The target is the thiol-disulfide oxidoreductase DCC from Verrucomicrobiota, or possibly one domain of it.

Target sequence: MRQDNRGVIYFDGVCGLCNRFVRFVLRRDRRHVFRYAPLQGASFHNLVEESGIPPRSDSLVVVWYTGEGREQIFVRGQAVLVILRQLPSYRWLAALLGILPLPWLDRLYDRVAAGRYRFFGKSEICRKPTEEEERYFLD

Starting minibinder: QPELEVEVPYRDGRAIARALRRYVQDEPKLPAPRNVYLRYLGDNRVALRFTDRDGNYNRMRFRLERRGDTVRLYPLQ

Modelled complex:
Amino acid sequence: MRQDNRGVIYFDGVCGLCNRFVRFVLRRDRRHVFRYAPLQGASFHNLVEESGIPPRSDSLVVVWYTGEGREQIFVRGQAVLVILRQLPSYRWLAALLGILPLPWLDRLYDRVAAGRYRFFGKSEICRKPTEEEERYFLD
Amino acid sequence: QPELEVEVPYRDGRAIARALRRYVQDEPKLPAPRNVYLRYLGDNRVALRFTDRDGNYNRMRFRLERRGDTVRLYPLQ
């Protein structure tokens, strides 16, 4: 109808790790089922406002359209799993991580997220997509 | 062509909200909805958020259309 994508990945646009992860996903999403938007952008602010999702979602968020007018919203570890399941070469990794109970997966996610700026850097401005990438980024 | 249609016997907002909550609780297609939250968005639109069995948030938005003594809900994208 309006879009032929199945999901939107909301990410920290000033985070070096997050930008690297998003680019990694973009290069492997051959069917282009994902679109990308920074947490700092209008698209994410509208999502929070309309759905009443707790504003503490300051990390990876995935909105997945299931059809029937319903959208699932995944955060943290589950968001990573949803993304990996859509990448054919990485379904094995999604299966391995999916064995973990959700609290353990989220603890692993939180460990990585806590160090993201220290080890991968923080930008004062959001990274700009290349001309080839621009059509998959919202905002 | 609505993908989701709910007939509501009342015309006011509180009655519509109660009917929509009952519909959501009884609808077998929805994955065990819990913690249902409803918010009127204005312009005959309503947002629904619930938590499924796996703890994930789910969002549905509807446009309301009155037909006599009933209200039809059409999904928004």

All structures and binding effects here are computed predictions, not experimental findings.

## L41V and R59I

What do L41V and R59I do to the binder's predicted affinity? They raise it. Binder R59 formed salt bridges with target E50 and E71. I59 gives these up, keeps the backbone hydrogen bond to E71 and the contact with S51, and adds packing on target I73. Binder V41 and R39 now rest against E50. A branched hydrophobic side chain plausibly suits I73, though either change could be responsible. Both carry forward.

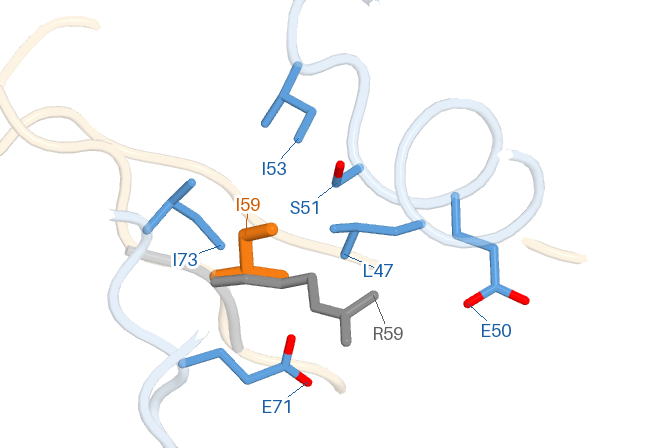
R59I near target E50, S51, E71 and I73, with the old side chain gray, the new one orange and target residues blue. The close-ups each come from a single predicted structure, whose polar contacts are dashed; the text follows the consensus of the predictions, so the two can differ.

## N56D and I59N

Do N56D and I59N raise, lower or preserve predicted binding? They lower it sharply, leaving no reliable placement on the target. Binder N56 lay against target F74 and hydrogen-bonded to Q78. Aspartate brings a charge there and cannot donate a hydrogen bond, while N59 puts a polar group beside target I73. Either could be costly, and neither is kept.

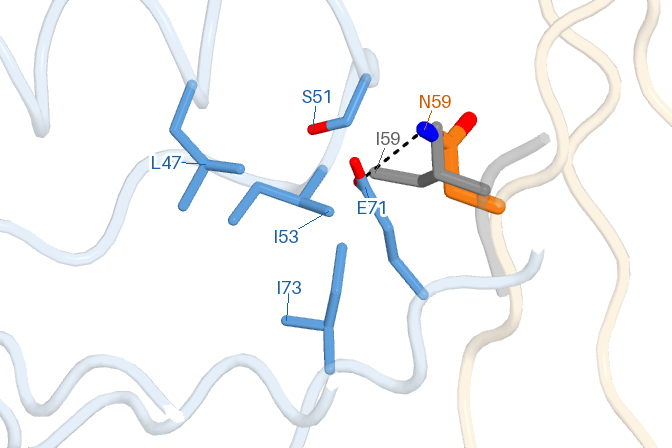
I59N near target S51, I53, E71 and I73.

## L30F and R39S

Are L30F and R39S expected to increase affinity? No, a large decrease is expected, and the binding mode becomes uncertain. Binder R39 hydrogen-bonded to the backbone of target E49 and lay along E49 and E50, which serine is probably too short to do. L30 only grazed target R70, where phenylalanine adds bulk. The two effects cannot be separated, and both changes are dropped.

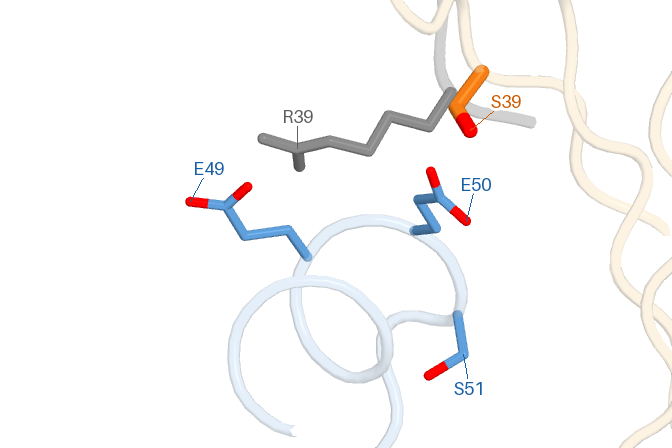
R39S near target E49, E50 and S51.

## N58A and R61M

Is predicted binding impaired by N58A and R61M? Yes, severely, with no dependable complex. Binder N58 hydrogen-bonded to target R70 and touched Q72, while R61 formed salt bridges with E50 and E71. Alanine and methionine can replace neither the hydrogen bond nor the charge, which may explain the loss. The mutant is set aside.

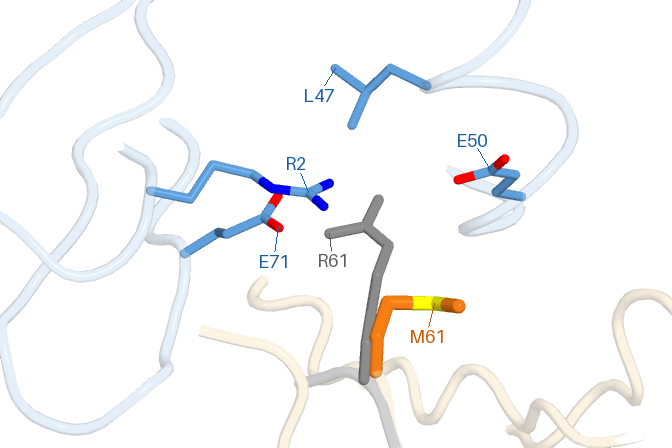
R61M, overlaid on the earlier pose, near target E50 and E71.

## N58Q and R61Q

What do N58Q and R61Q do to predicted affinity? They lower it greatly, and the binder again finds no convincing position. Both sites stay polar, but Q58 holds its amide one carbon farther out, and Q61 has no charge to offer target E50 and E71. Polarity alone seems insufficient at one or both sites, so N58 and R61 stay.

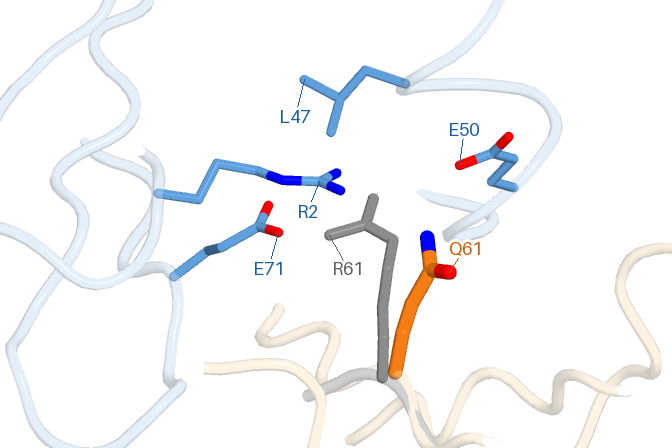
R61Q, overlaid on the earlier pose, near target E50 and E71.

## R39H and V41H

Do R39H and V41H strengthen, weaken or preserve modelled binding? They roughly preserve it. Binder H39 loses the hydrogen bond to target E49 and settles against S51 and G52, while H41 touches E50 as valine did. Arginine is therefore not indispensable at 39, at least alongside H41. The best design so far is unchanged.

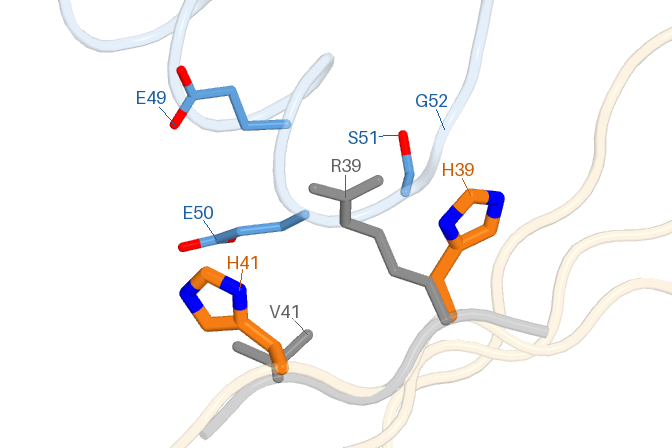
R39H and V41H near target E49, E50, S51 and G52.

## R49Y and Y57K

Should we expect R49Y and Y57K to increase affinity? No, a decrease is expected. Binder Y49 trades a hydrogen bond to the backbone of target G52 for bonds to the E50 and S51 backbone, and packs on S51 and I53. K57 keeps the backbone bond to target I73 and touches I53, but loses tyrosine's packing on P54 and I73. Binder V41, F50 and I59 also lose contacts. A flexible, charged lysine may cover this nonpolar patch poorly, though Y49 could contribute. Neither is kept.

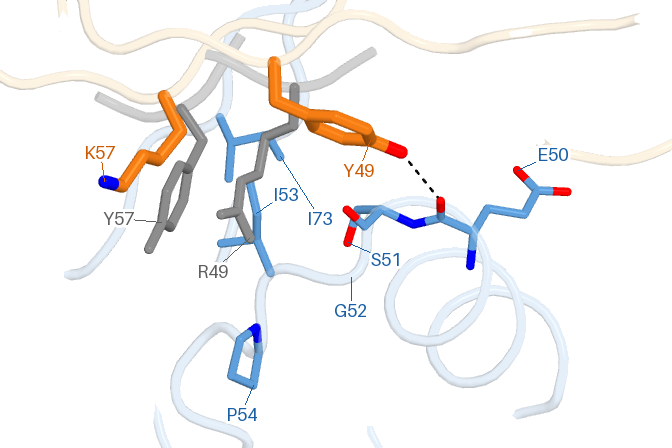
Y57K and R49Y near target E50, S51, I53, P54 and I73.

## R49H and M60Q

Do R49H and M60Q impair predicted binding? Yes, badly, and no trustworthy arrangement emerges. Histidine may be too short to reach the backbone of target G52 as binder R49 did. M60 lay against target R70, whose aliphatic stem may prefer methionine to a polar amide. Both changes are discarded.

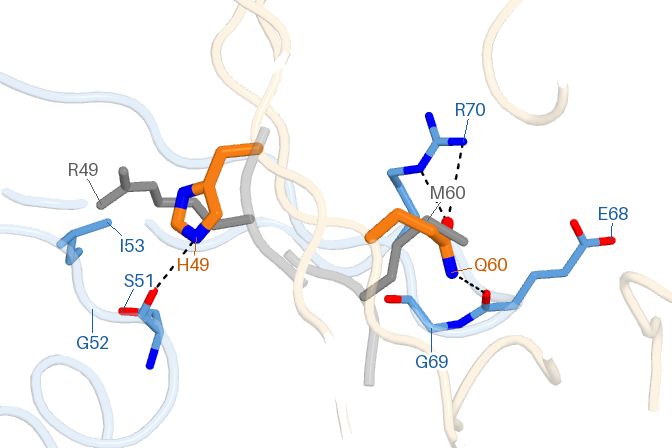
M60Q and R49H near target S51, G52, G69 and R70.

## A47F, N58F and R61E

How do A47F, N58F and R61E affect predicted affinity? They reduce it steeply, leaving the complex ill-defined. Binder E61 would face like charges in target E50 and E71, and F58 cannot make asparagine's hydrogen bond to R70. F47 adds a ring where alanine scarcely reached E50. Repulsion is a reasonable suspect, but it is not isolated. None carries forward.

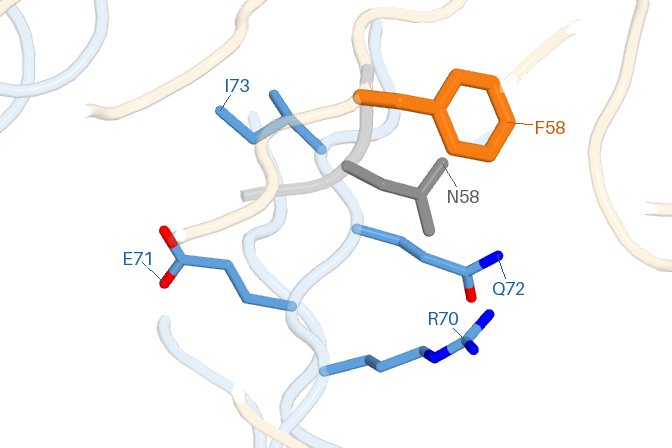
N58F near target R70, E71, Q72 and I73.

## Q1N and P28L

Do Q1N and P28L raise, lower or preserve predicted binding? They raise it. Neither binder position touches the target steadily, before or after. Elsewhere, binder L30 comes to rest on target R70 as F50 leaves it. Replacing a proline in the first helix might reposition the following loop, but the contacts do not establish a cause. Both changes join the best design so far.

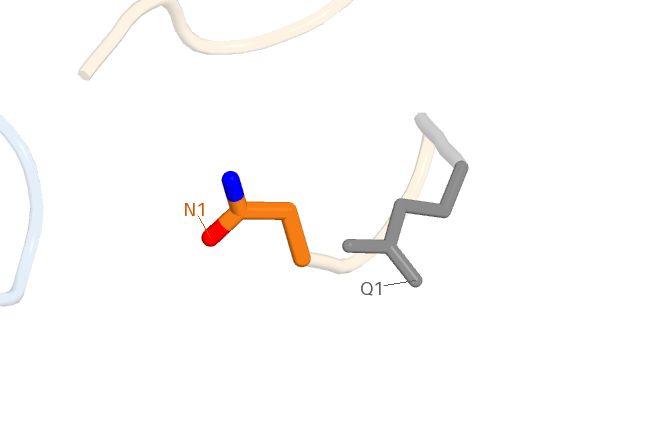
Q1N, with the old binder overlaid on the new pose and no target residue close enough to draw.

## L4V, I59L and D69N

Are L4V, I59L and D69N expected to increase affinity? No, little change is expected. Binder positions 4 and 69 make no lasting target contact. L59 keeps the backbone bond to target E71 and the packing on S51, but loses I73. Binder R61 gains packing on E50, while R49 loses it on G52. Leucine seems acceptable at 59, so touching I73 from there is not essential. The mutant is not adopted.

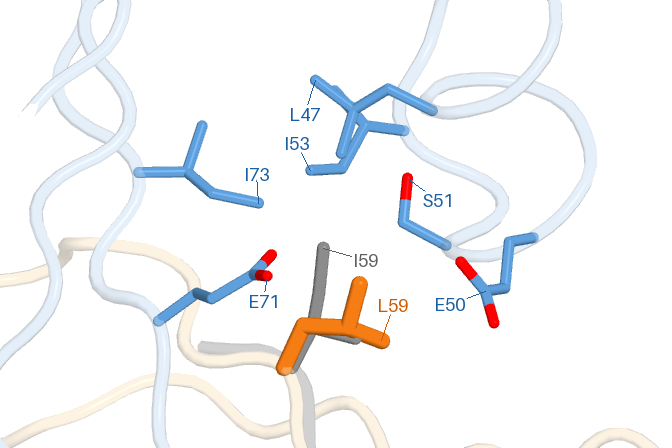
I59L near target E50, S51, E71 and I73.

## D52L and N58F

Is modelled binding impaired by D52L and N58F? Yes, heavily, and the binder has no credible placement. Binder D52 only brushed target Q72, whereas N58 engaged both R70 and Q72. This time position 58 changes with R61 intact, which strengthens the case for asparagine, although D52L could also do harm. Both are left behind.

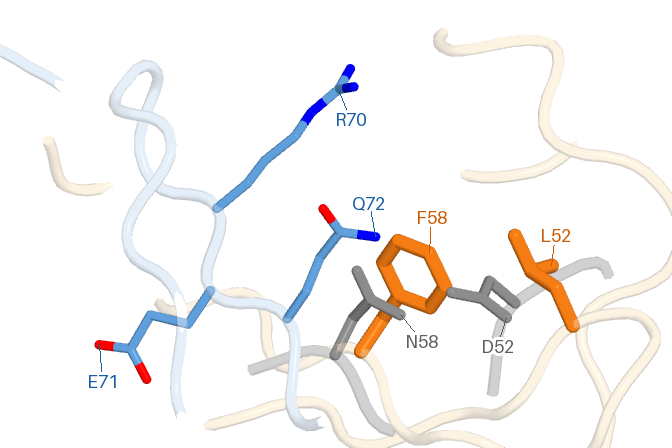
N58F and D52L near target R70, E71 and Q72.

## V8A, A47R and Y57P

What do V8A, A47R and Y57P do to predicted affinity? They raise it. Binder R47 forms a salt bridge with target E49 and packs on E50, which alanine hardly reached. P57 loses target P54 but still covers I53 and I73. It also keeps the backbone bond to I73, presumably through its carbonyl, since proline has no amide hydrogen. A8 makes no steady contact.

Nearby, binder R49 shifts from target G52 to S51, D52 hydrogen-bonds to Q72, and I59 touches E50. Charge pairing and a rigid nonpolar ring may both help. All three changes carry forward.

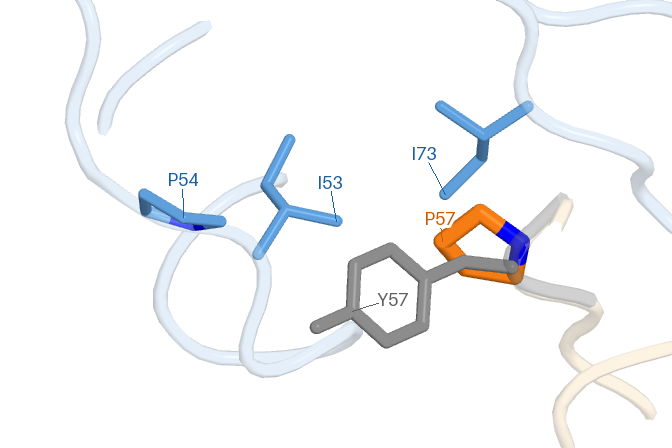
Y57P near target I53, P54 and I73.

## L28Q, I59D and R61M

Do L28Q, I59D and R61M raise, lower or preserve predicted binding? They lower it drastically, with no well-defined complex. Binder L28, which by now packs on target E68, turns polar. D59 brings a negative charge toward target E50 and E71 just as M61 removes the positive charge that paired with them. That combination looks electrostatically unfavorable, and the mutant is dropped.

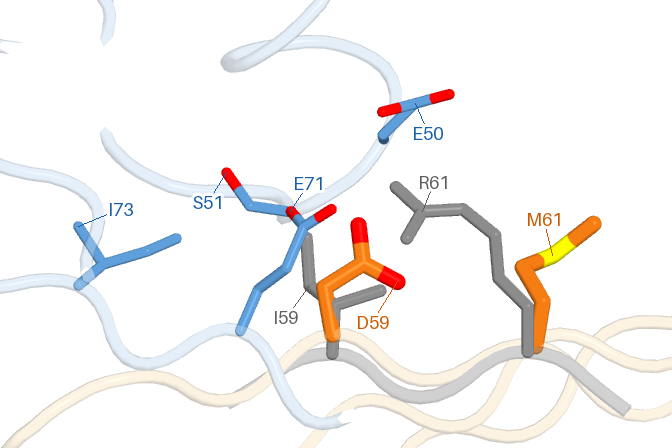
I59D and R61M, overlaid on the earlier pose, near target E50, S51, E71 and I73.

## V41L and P75A

Is an increase in affinity expected from V41L and P75A? Yes, it is. Binder position 41 returns to leucine, with no steady target contact either way, and A75 skims target E68 as proline did. R47 even loses its salt bridge to target E49. The contacts do not explain the gain, though removing proline might let the binder's last strand sit better. Both changes are kept.

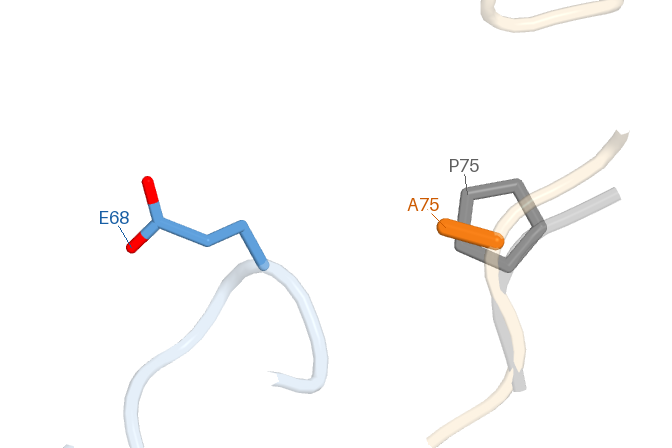
P75A near target E68.

## L30E, R47Y and R49S

Is predicted binding impaired by L30E, R47Y and R49S? Yes, greatly, despite several new contacts. Binder E30 forms a salt bridge with target R70, and Y47 hydrogen-bonds to the backbone of E50 and S51. Binder L28 also gains contacts with R70, and I59 with E71. However, S49 loses arginine's hold on target S51, and N58 stops packing on R70. Those losses, or removing two arginines beside an acidic surface, may outweigh the gains. None of the changes stays.

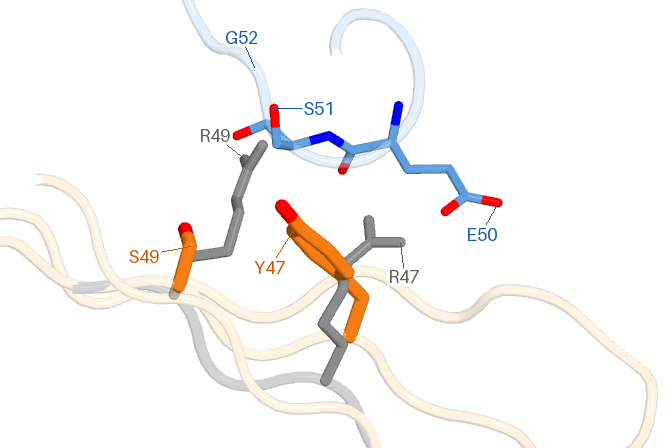
R47Y and R49S near target E50, S51 and G52.

## A17K, Y37E and Q77N

What do A17K, Y37E and Q77N do to predicted affinity? Nothing meaningful; it holds steady. Binder positions 17 and 37 have no steady target contact, and N77 grazes target G69 where glutamine grazed G67 and G69. Binder R47 gains a salt bridge to E50 without evident benefit. These peripheral changes are not adopted.

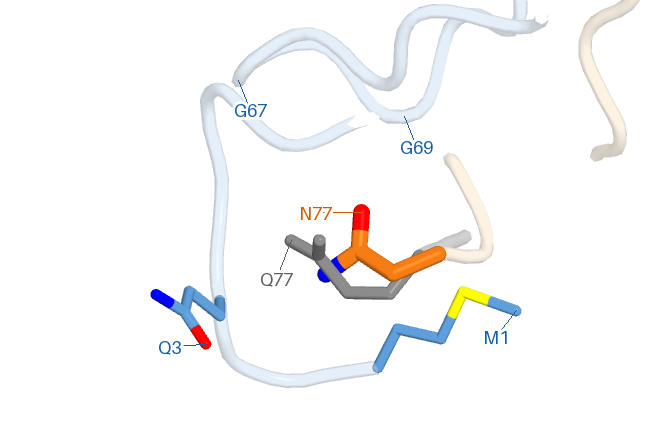
Q77N near target G67 and G69.

## What the target asks of a binder

The best design overall is the mutant that added V41L and P75A. It differs from the start by Q1N, V8A, P28L, A47R, Y57P, R59I and P75A, and is predicted to bind far better, with a confidently modelled interface.

Final sequence: NPELEVEAPYRDGRAIARALRRYVQDELKLPAPRNVYLRYLGDNRVRLRFTDRDGNPNIMRFRLERRGDTVRLYALQ

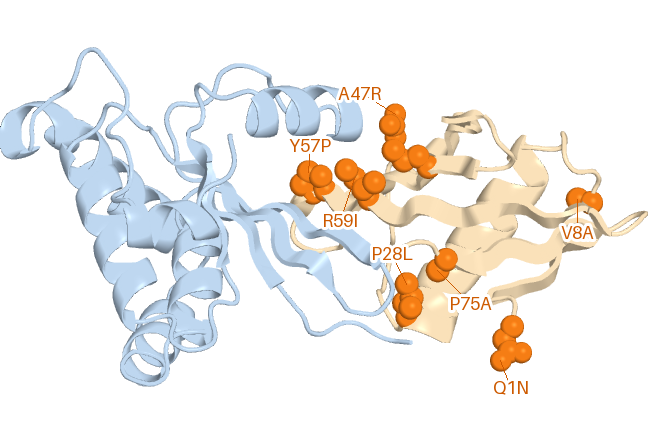
The final complex, with the target pale blue, the binder pale orange and side chains that differ from the start as orange spheres.

The predictions favor a binder strand, residues 56 to 61, paired with the target's strand through backbone hydrogen bonds from 57 to I73 and from 59 to E71. Along it, they favor asparagine at 56 for target F74 and Q78, and a nonpolar ring at 57 for I53 and I73. Asparagine at 58 serves R70 and Q72, isoleucine or leucine at 59 packs on S51, methionine at 60 lies against R70, and arginine at 61 pairs with E50 and E71. Around this strand, they favor binder L30 against R70, R47 against E50, and R49 reaching the S51 backbone.

They disfavor replacing N58 or R61, placing acidic residues near target E50 and E71, using small polar residues at 59 or lysine at 57, and shortening R49. Every mutant carried several changes, so these preferences are inferences from combinations. Extra salt bridges alone do not ensure better predicted binding, and changes with little or no target contact can still improve it.